Interviewer: The target is Peptidase M52 from Actinomycetes.

Target sequence: MIVIGVGNELRRDDGAGPAVVEELRSRPLEGTTLAVSDGEPSRLLDLWAGADLAVVVDAVPSIGEPGRVRELGTVGDVASGTSSHALGLGVATRLGEALGRMPAALRIYLIEGADFGFGDGLSPRVVRAVTEVADRITALSREARC

Starting binder: SPRERALRAARRIARIGRRIYENPDDPTLSEEEKRFLREQFGSGFSEEELRFYARKFYRLYRRFGEDDKEALLKIYNIFISVVRSQ

Computed backbone of the complex, before any changes:
């Protein structure tokens, strides 16, 4: 399994993806590779190609529920409903299908952020969402071993 | 043919993107380059946005499309579709 935290740590809640990865570094996860990305498509394709499971964590602007965690159901949903990184992640998923460079399974978690201004630090609700997503990914790691 | 025009356009975008990538201190686009990139990406983009997308396109071209016409055509069509929908 590879986990890819997508975002910019200098843009407050846009650091949610990288924060999930940082939390997972402190956990005993066997067979799991951790990576951070700014969402650039060629790197995403290289990171996830050939993986049995790739898990992407990204942040999106909230419509009214900061800290809400959503899981995208399909690759098509990525192309139509993704974040400020949509050009990168949307291009990466469509090219991955077209070029045969997809993981065997792709899971995408979106964390709704409240503040994307310049600065470090996560909103309190986003901090809780980071832990929630880290817990879900830990559970996925244990299921894959069964 | 439409295919040959797309490949020529893709290679031209990649040449512009390569120059920007290799010369980050002097990334100026000519008026001709700005017009061409706006024809490809959309008329509403600033010069900074045109440079950003051209550079991002070049990285895909370099990695997957330089020696593979089928891959390059897929990169071009997908990239343009996504950028224009933004």
């Amino acid at each position: 399994m590879i986990v890819i935290g997508v975002g910019n740590e200098l843009r407050r809640d846009d650091g949610a993806g990288p924060a999930v990865v940082e939390e997972l570094r402190s956990r005993p996860l066997e067979g799991t590779t951790l990576a951070v990305s700014d969402g650039e498509p060629s790197r995403l394709l290289d990171l996830w190609a050939g993986a049995d499971l790739a898990v992407v964590v990204d942040a999106v602007p909230s419509i009214g529920e900061p800290g809400r965690v959503r899981e995208l159901g399909t690759v098509g949903d990525v192309a139509s409903g993704t974040s400020s990184h949509a050009l990168g992640l949307g291009v990466a998923t469509r090219l991955g299908e077209a070029l045969g460079r997809m993981p065997a399974a792709l899971r995408i978690y979106l964390i709704e952020g409240a503040d994307f201004g310049f600065g470090d630090g996560l909103s309190p609700r986003v901090v809780r969402a980071v832990t929630e997503v880290a817990d879900r990914i830990t559970a996925l790691s244990r299921e894959a071993r069964c | 043919s439409p295919r040959e025009r797309a490949l020529r356009a893709a290679r031209r975008i990649a040449r512009i993107g390569r120059r920007i990538y290799e010369n980050p201190d002097d990334p100026t686009l000519s008026e001709e380059e700005k017009r061409f990139l706006r024809e490809q990406f959309g008329s509403g983009f600033s010069e900074e946005e045109l440079r950003f997308y051209a550079r991002k396109f070049y990285r895909l071209y370099r990695r997957f499309g330089e020696d593979d016409k089928e891959a390059l055509l897929k990169i071009y069509n997908i990239f343009i579709s996504v950028v224009r929908s933004q």

Designer: Every structure and change in binding here is predicted by a computational model, not measured.

Interviewer: The first step changes the binder's R to L at position 59 and I to P at 75. R59 forms a salt bridge with target E40, and I75 rests against target L95. Would the pair disrupt binding?

Designer: Yes, predicted binding is severely disrupted, and the model cannot place the binder reliably. Proline probably distorts the fourth helix, though the substitutions aren't separated here. The starting design remains the incumbent.

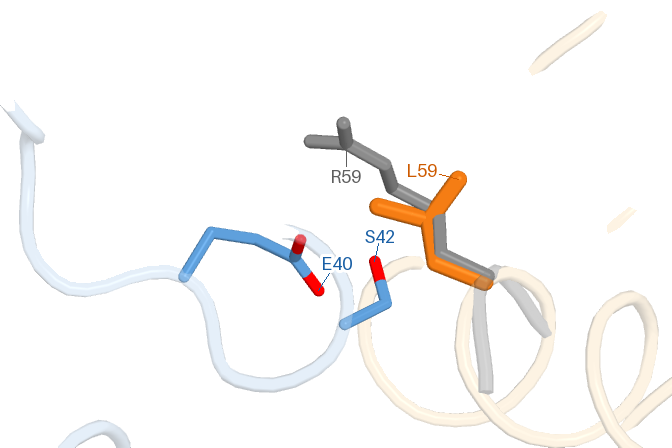
R to L at 59, overlaid on the earlier pose near target E40 and S42, with the old side chain gray, the new orange and target residues blue. Each close-up shows one of several predicted models, with close polar atoms joined by dashes; the text counts only contacts that most of the models share.

Interviewer: Does V to L at position 83, which touches target L87, disrupt association?

Designer: No, predicted association is essentially unaffected. Leucine meets the same residue, so the extra carbon seems to add little. Valine stays.

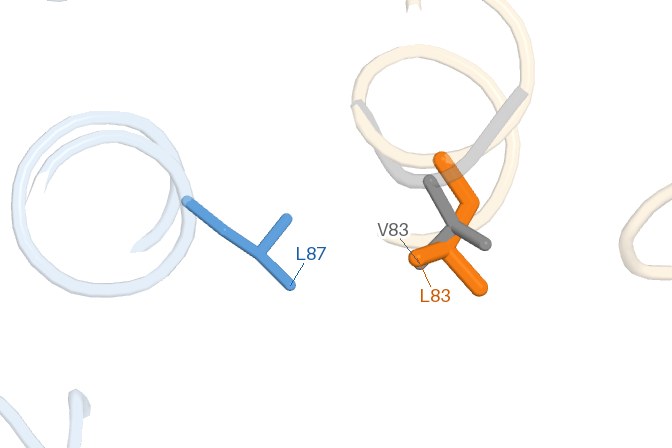
V to L at 83, with target L87.

Interviewer: Binder R63 touches target S42 and pairs with D46, close to the target's like-charged R101. Does R to A at position 63 improve recognition?

Designer: No, predicted recognition worsens. Alanine only grazes S42, the salt bridge goes, and binder V83 loses target L87. Arginine's contacts apparently outweigh any repulsion, so it stays.

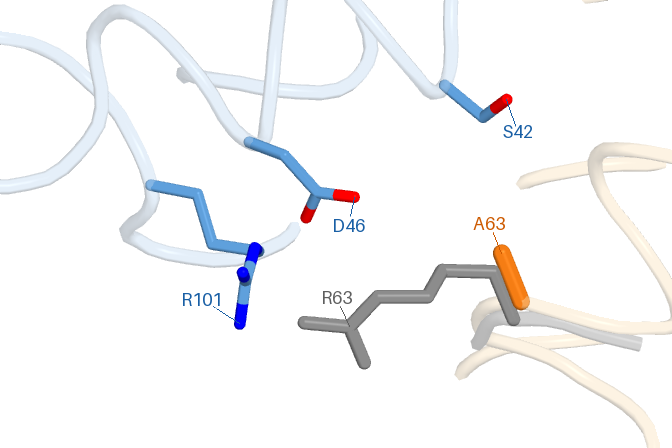
R to A at 63, with target S42, D46 and R101.

Interviewer: Is it true that R to L at position 59 alone, giving up the bridge to target E40, would leave binding unaffected?

Designer: No, predicted binding rises, and this becomes the incumbent. Leucine still lies against E40, and binder F79 gains contact with target V91. Nonpolar packing may serve better than that charge pair. This also points to proline as the trouble in the first step.

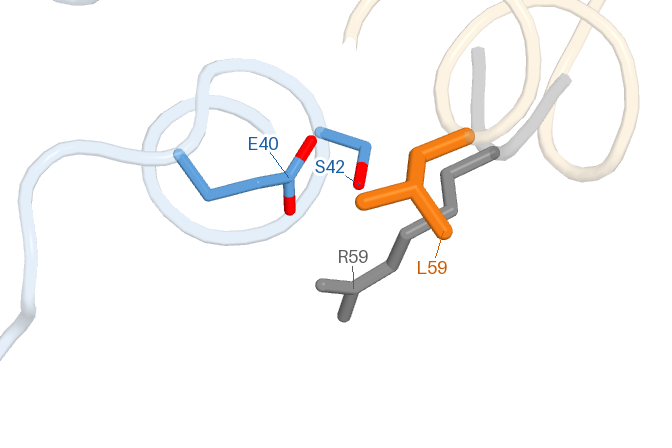
R to L at 59, with target E40 and S42.

Interviewer: Binder S85 has no lasting contact with the target. Does S to G at position 85 improve binding?

Designer: No, the prediction is roughly neutral. Glycine makes no lasting contact either, which probably explains it. Serine stays.

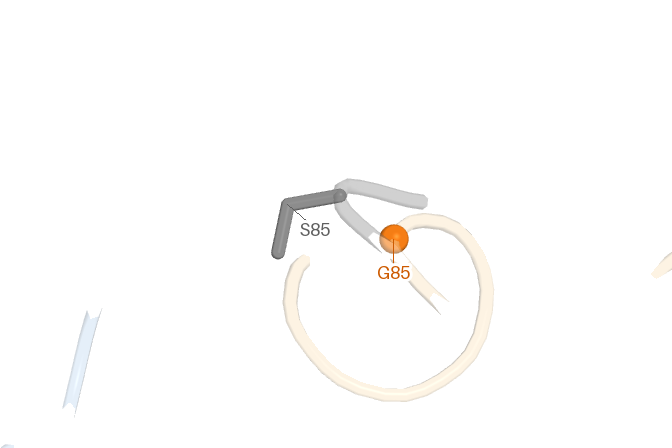
S to G at 85, with no target residue close enough to draw.

Interviewer: Binder I78 sits against target R94 and L95. Should I expect I to D at position 78 to leave binding intact, or change it?

Designer: Expect a large change for the worse, with no dependable docking predicted. Aspartate might seem a partner for R94, but burying its charge beside L95 is probably costly. The incumbent stands.

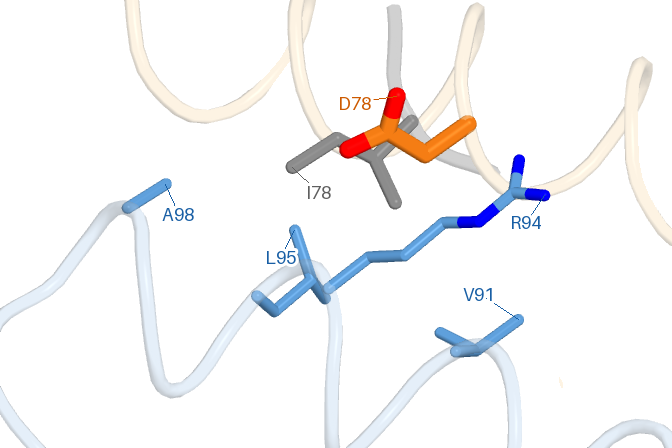
I to D at 78, with target V91, R94, L95 and A98.

Interviewer: Would F to V at position 79, which touches target V91, disrupt binding?

Designer: No, binding looks undisturbed in the model. Valine contacts target L87 instead, suggesting the aromatic ring is dispensable. With no clear gain, phenylalanine stays.

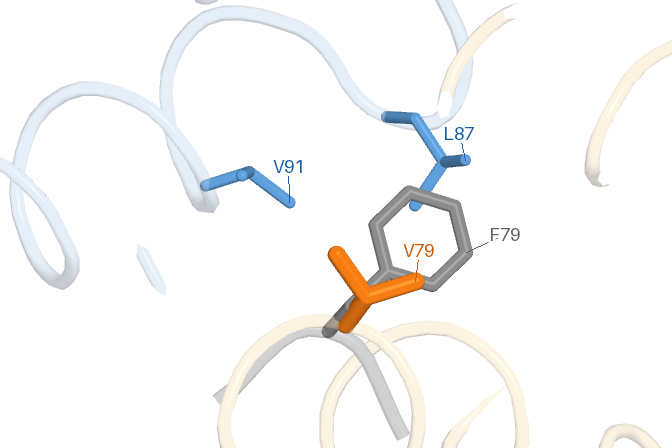
F to V at 79, with target L87 and V91.

Interviewer: Does I to L at position 75, against target L95, disrupt association?

Designer: Yes, predicted association is badly disrupted. Leucine still reaches L95, while binder L59 loses target E40. The contacts hardly explain so large a drop; isoleucine's exact shape may matter. It stays.

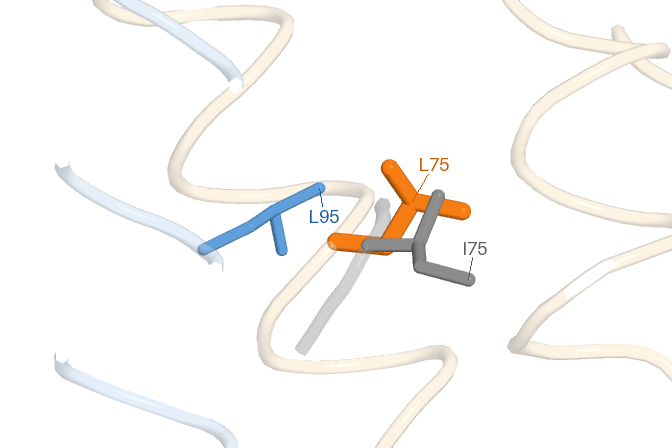
I to L at 75, with target L95.

Interviewer: Next come K to E at position 56 and R to E at 63. In the incumbent, K56 has no stable target contact, while R63 touches target S42 and pairs with D46. Does recognition improve?

Designer: No, predicted recognition worsens sharply, leaving the binder's placement uncertain. Both charges reverse near the target's acidic D38, E40 and D46, so repulsion is plausible, though I can't apportion blame. Neither is kept.

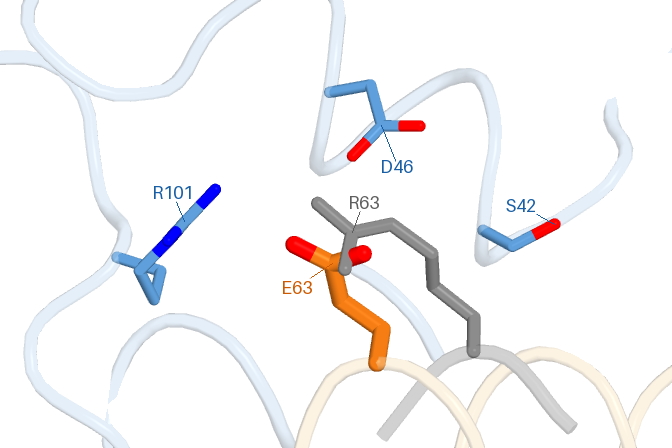
R to E at 63, with target S42, D46 and R101.

Interviewer: Is it true that I to V at position 78, against target R94 and L95, would leave binding unaffected?

Designer: Yes, essentially unaffected in the prediction. Valine holds both contacts, and binder Q86 picks up target L87. A smaller branched, nonpolar residue seems sufficient, but the incumbent is unchanged.

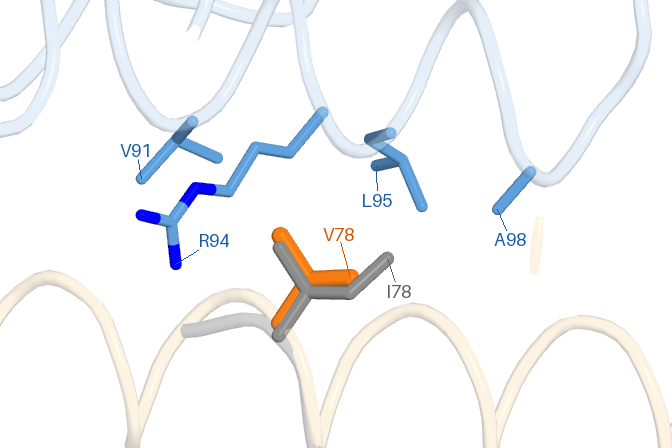
I to V at 78, with target V91, R94, L95 and A98.

Interviewer: Take I to M at position 78 with F to L at 79. The old residues touch target R94 and L95, and V91, respectively. Does this improve binding?

Designer: No, predicted binding is much worse, and no trustworthy arrangement emerges. Both replacements are nonpolar, so shape may be the problem, but neither is isolated. Both are dropped.

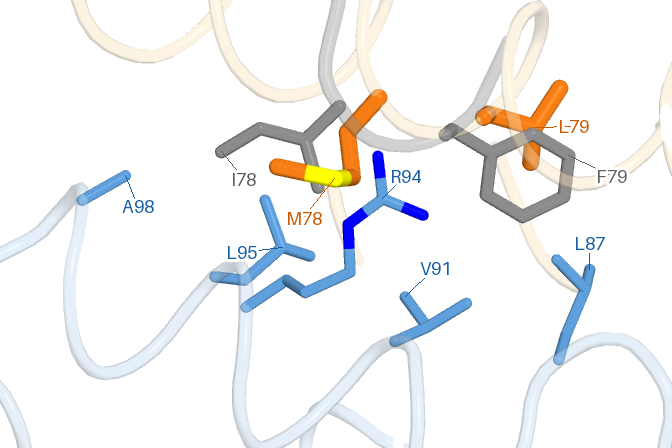
I to M at 78 and F to L at 79, with target L87, V91, R94, L95 and A98.

Interviewer: Now A to N at position 71 accompanies I to V at 78. A71 just brushes target L99, and I78 meets target R94 and L95. Should I expect binding to stay intact, or change?

Designer: Expect a change for the better, making this the incumbent. N71 settles against L99, and V78 adds target V91 to its contacts. Since valine alone is neutral, the predicted gain likely comes from asparagine's longer reach, or from the combination.

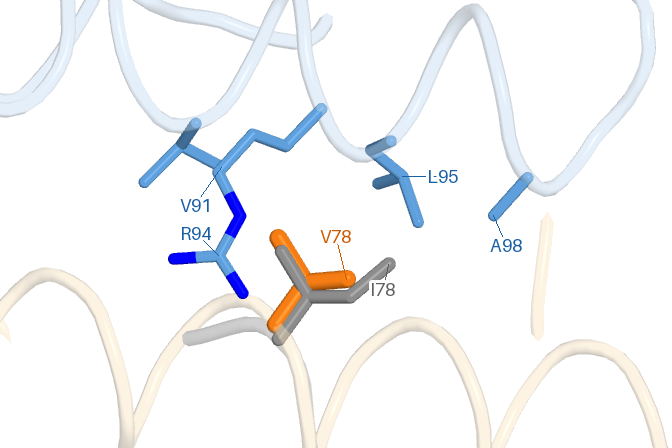
I to V at 78, with target V91, R94, L95 and A98.

Interviewer: Would F to E at position 79 with Q to Y at 86 disrupt binding? F79 rests on target V91, and Q86 skims target A79.

Designer: Yes, predicted binding is disrupted. Glutamate scarcely reaches V91, although Y86 meets target L87 and binder K56 gains target P41. I suspect the charge beside a nonpolar surface, but the pair leaves that open. Neither is kept.

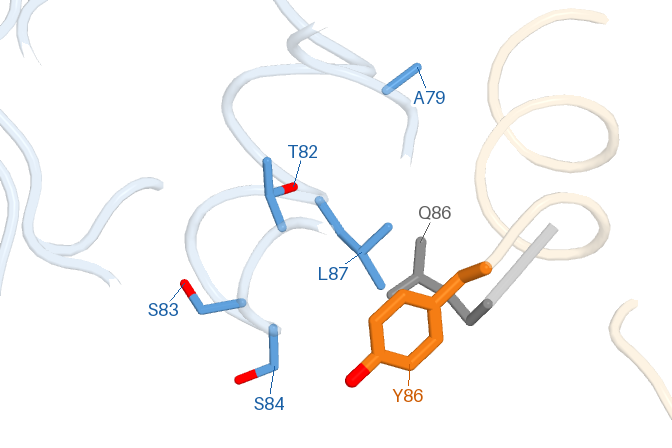
Q to Y at 86, with target A79, T82, S83, S84 and L87.

Interviewer: Binder F64 nestles among target S42, L45, L99 and R101. Does F to I at position 64 disrupt association?

Designer: Yes, predicted association weakens. Isoleucine makes only glancing contact with target L45, L95 and L99, and binder V83 loses target L87. The ring probably fills space that isoleucine cannot, so it stays.

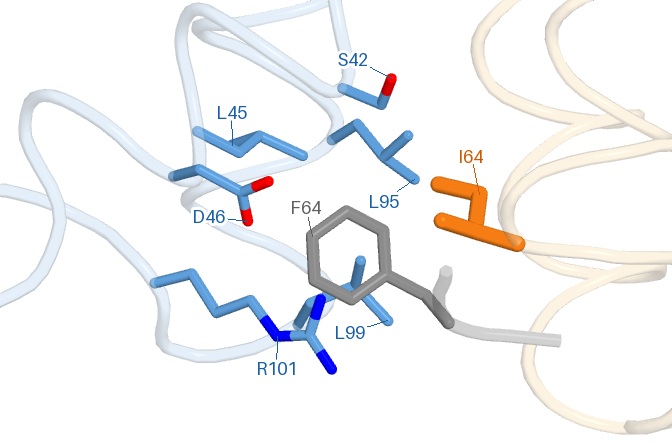
F to I at 64, with target S42, L45, D46, L95, L99 and R101.

Interviewer: Binder K56 now lightly brushes target G39, E40 and P41. Does K to R at position 56 improve recognition?

Designer: Yes, predicted recognition improves greatly, giving a new incumbent. Arginine forms a salt bridge with target D38, hydrogen-bonds to its backbone and lies against E40. The charge is unchanged, so the longer reach and extra hydrogen-bond donors likely make the difference.

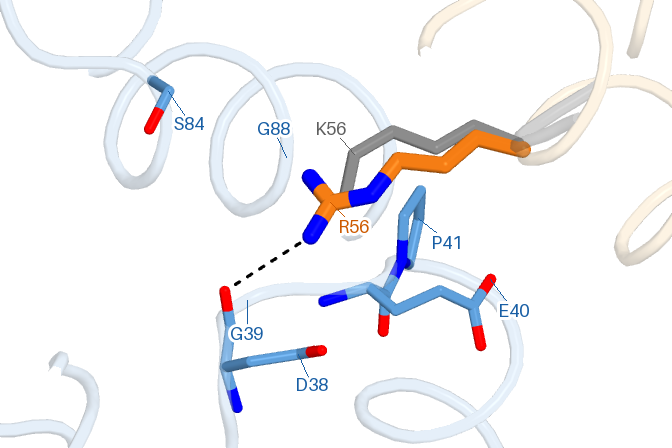
K to R at 56, with target D38, G39, E40, P41, S84 and G88.

Interviewer: Consider K to Y at position 74 with F to M at 79. K74 touches target A98 and L99 and hydrogen-bonds to the A98 backbone; F79 touches target V91. Is it true that binding would be unaffected?

Designer: No, predicted binding drops steeply. Both new residues keep those neighbors, but the hydrogen bond disappears. That loss may matter, though methionine could contribute too. The incumbent stands.

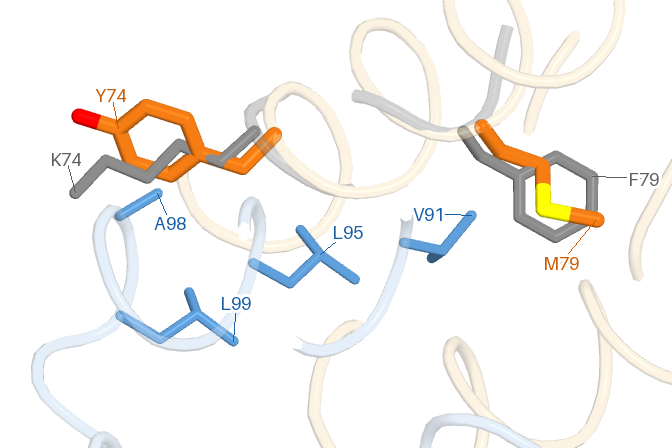
K to Y at 74 and F to M at 79, with target V91, L95, A98 and L99.

Interviewer: Does Q to Y at position 86 alone improve binding? Glutamine currently touches target L87.

Designer: No, it's predicted to be roughly neutral. Tyrosine keeps L87 and adds target A79, to little apparent benefit, so glutamine stays. This hints that glutamate at 79 causes the earlier pair's loss, although the incumbent differs.

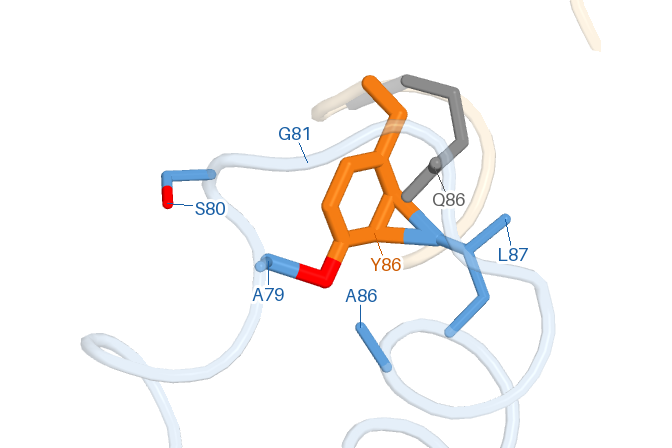
Q to Y at 86, with target A79, S80, G81, A86 and L87.

Interviewer: Which design comes out best overall?

Designer: The one carrying K to R at position 56, R to L at 59, A to N at 71 and I to V at 78. It is predicted to bind far better than the start, with a confidently modelled interface.

Final binder: SPRERALRAARRIARIGRRIYENPDDPTLSEEEKRFLREQFGSGFSEEELRFYARRFYLLYRRFGEDDKENLLKIYNVFISVVRSQ

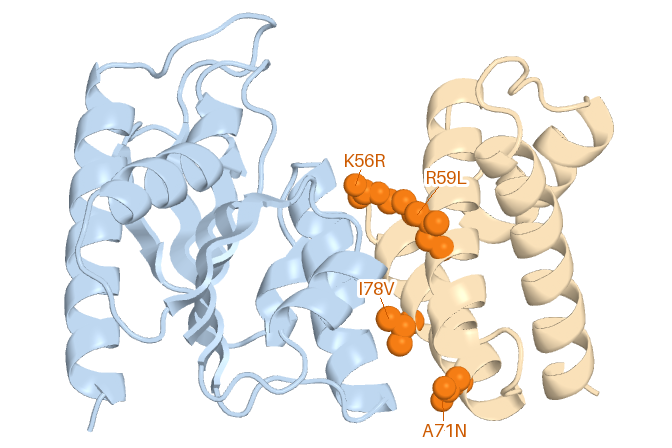
The final complex, with the target pale blue, the binder pale orange and the side chains that differ from the start as orange spheres.

Interviewer: What does this target want from a binder?

Designer: The predictions favor two helices covering a nonpolar patch, with polar anchors around it. The binder's Y53, L60, F64, I75, V78, F79 and V82 cover the target's P41, L45, L87, V91, L95 and L99. Within that core, they favor an aromatic ring at 64, isoleucine at 75 and a compact branched residue at 78.

Around it, they favor arginines at 56 and 63 for target D38 and D46, but leucine at 59 against target E40. Asparagine at 71, alongside V78, suits target L99, and lysine at 74 is worth keeping for its bond to the target's A98 backbone. Positions 83, 85 and 86 tolerate the substitutions tried, and 79 accepts valine.

They argue against acidic residues in the core or facing the acidic edge, proline within the helix, and assuming that similar nonpolar side chains are interchangeable.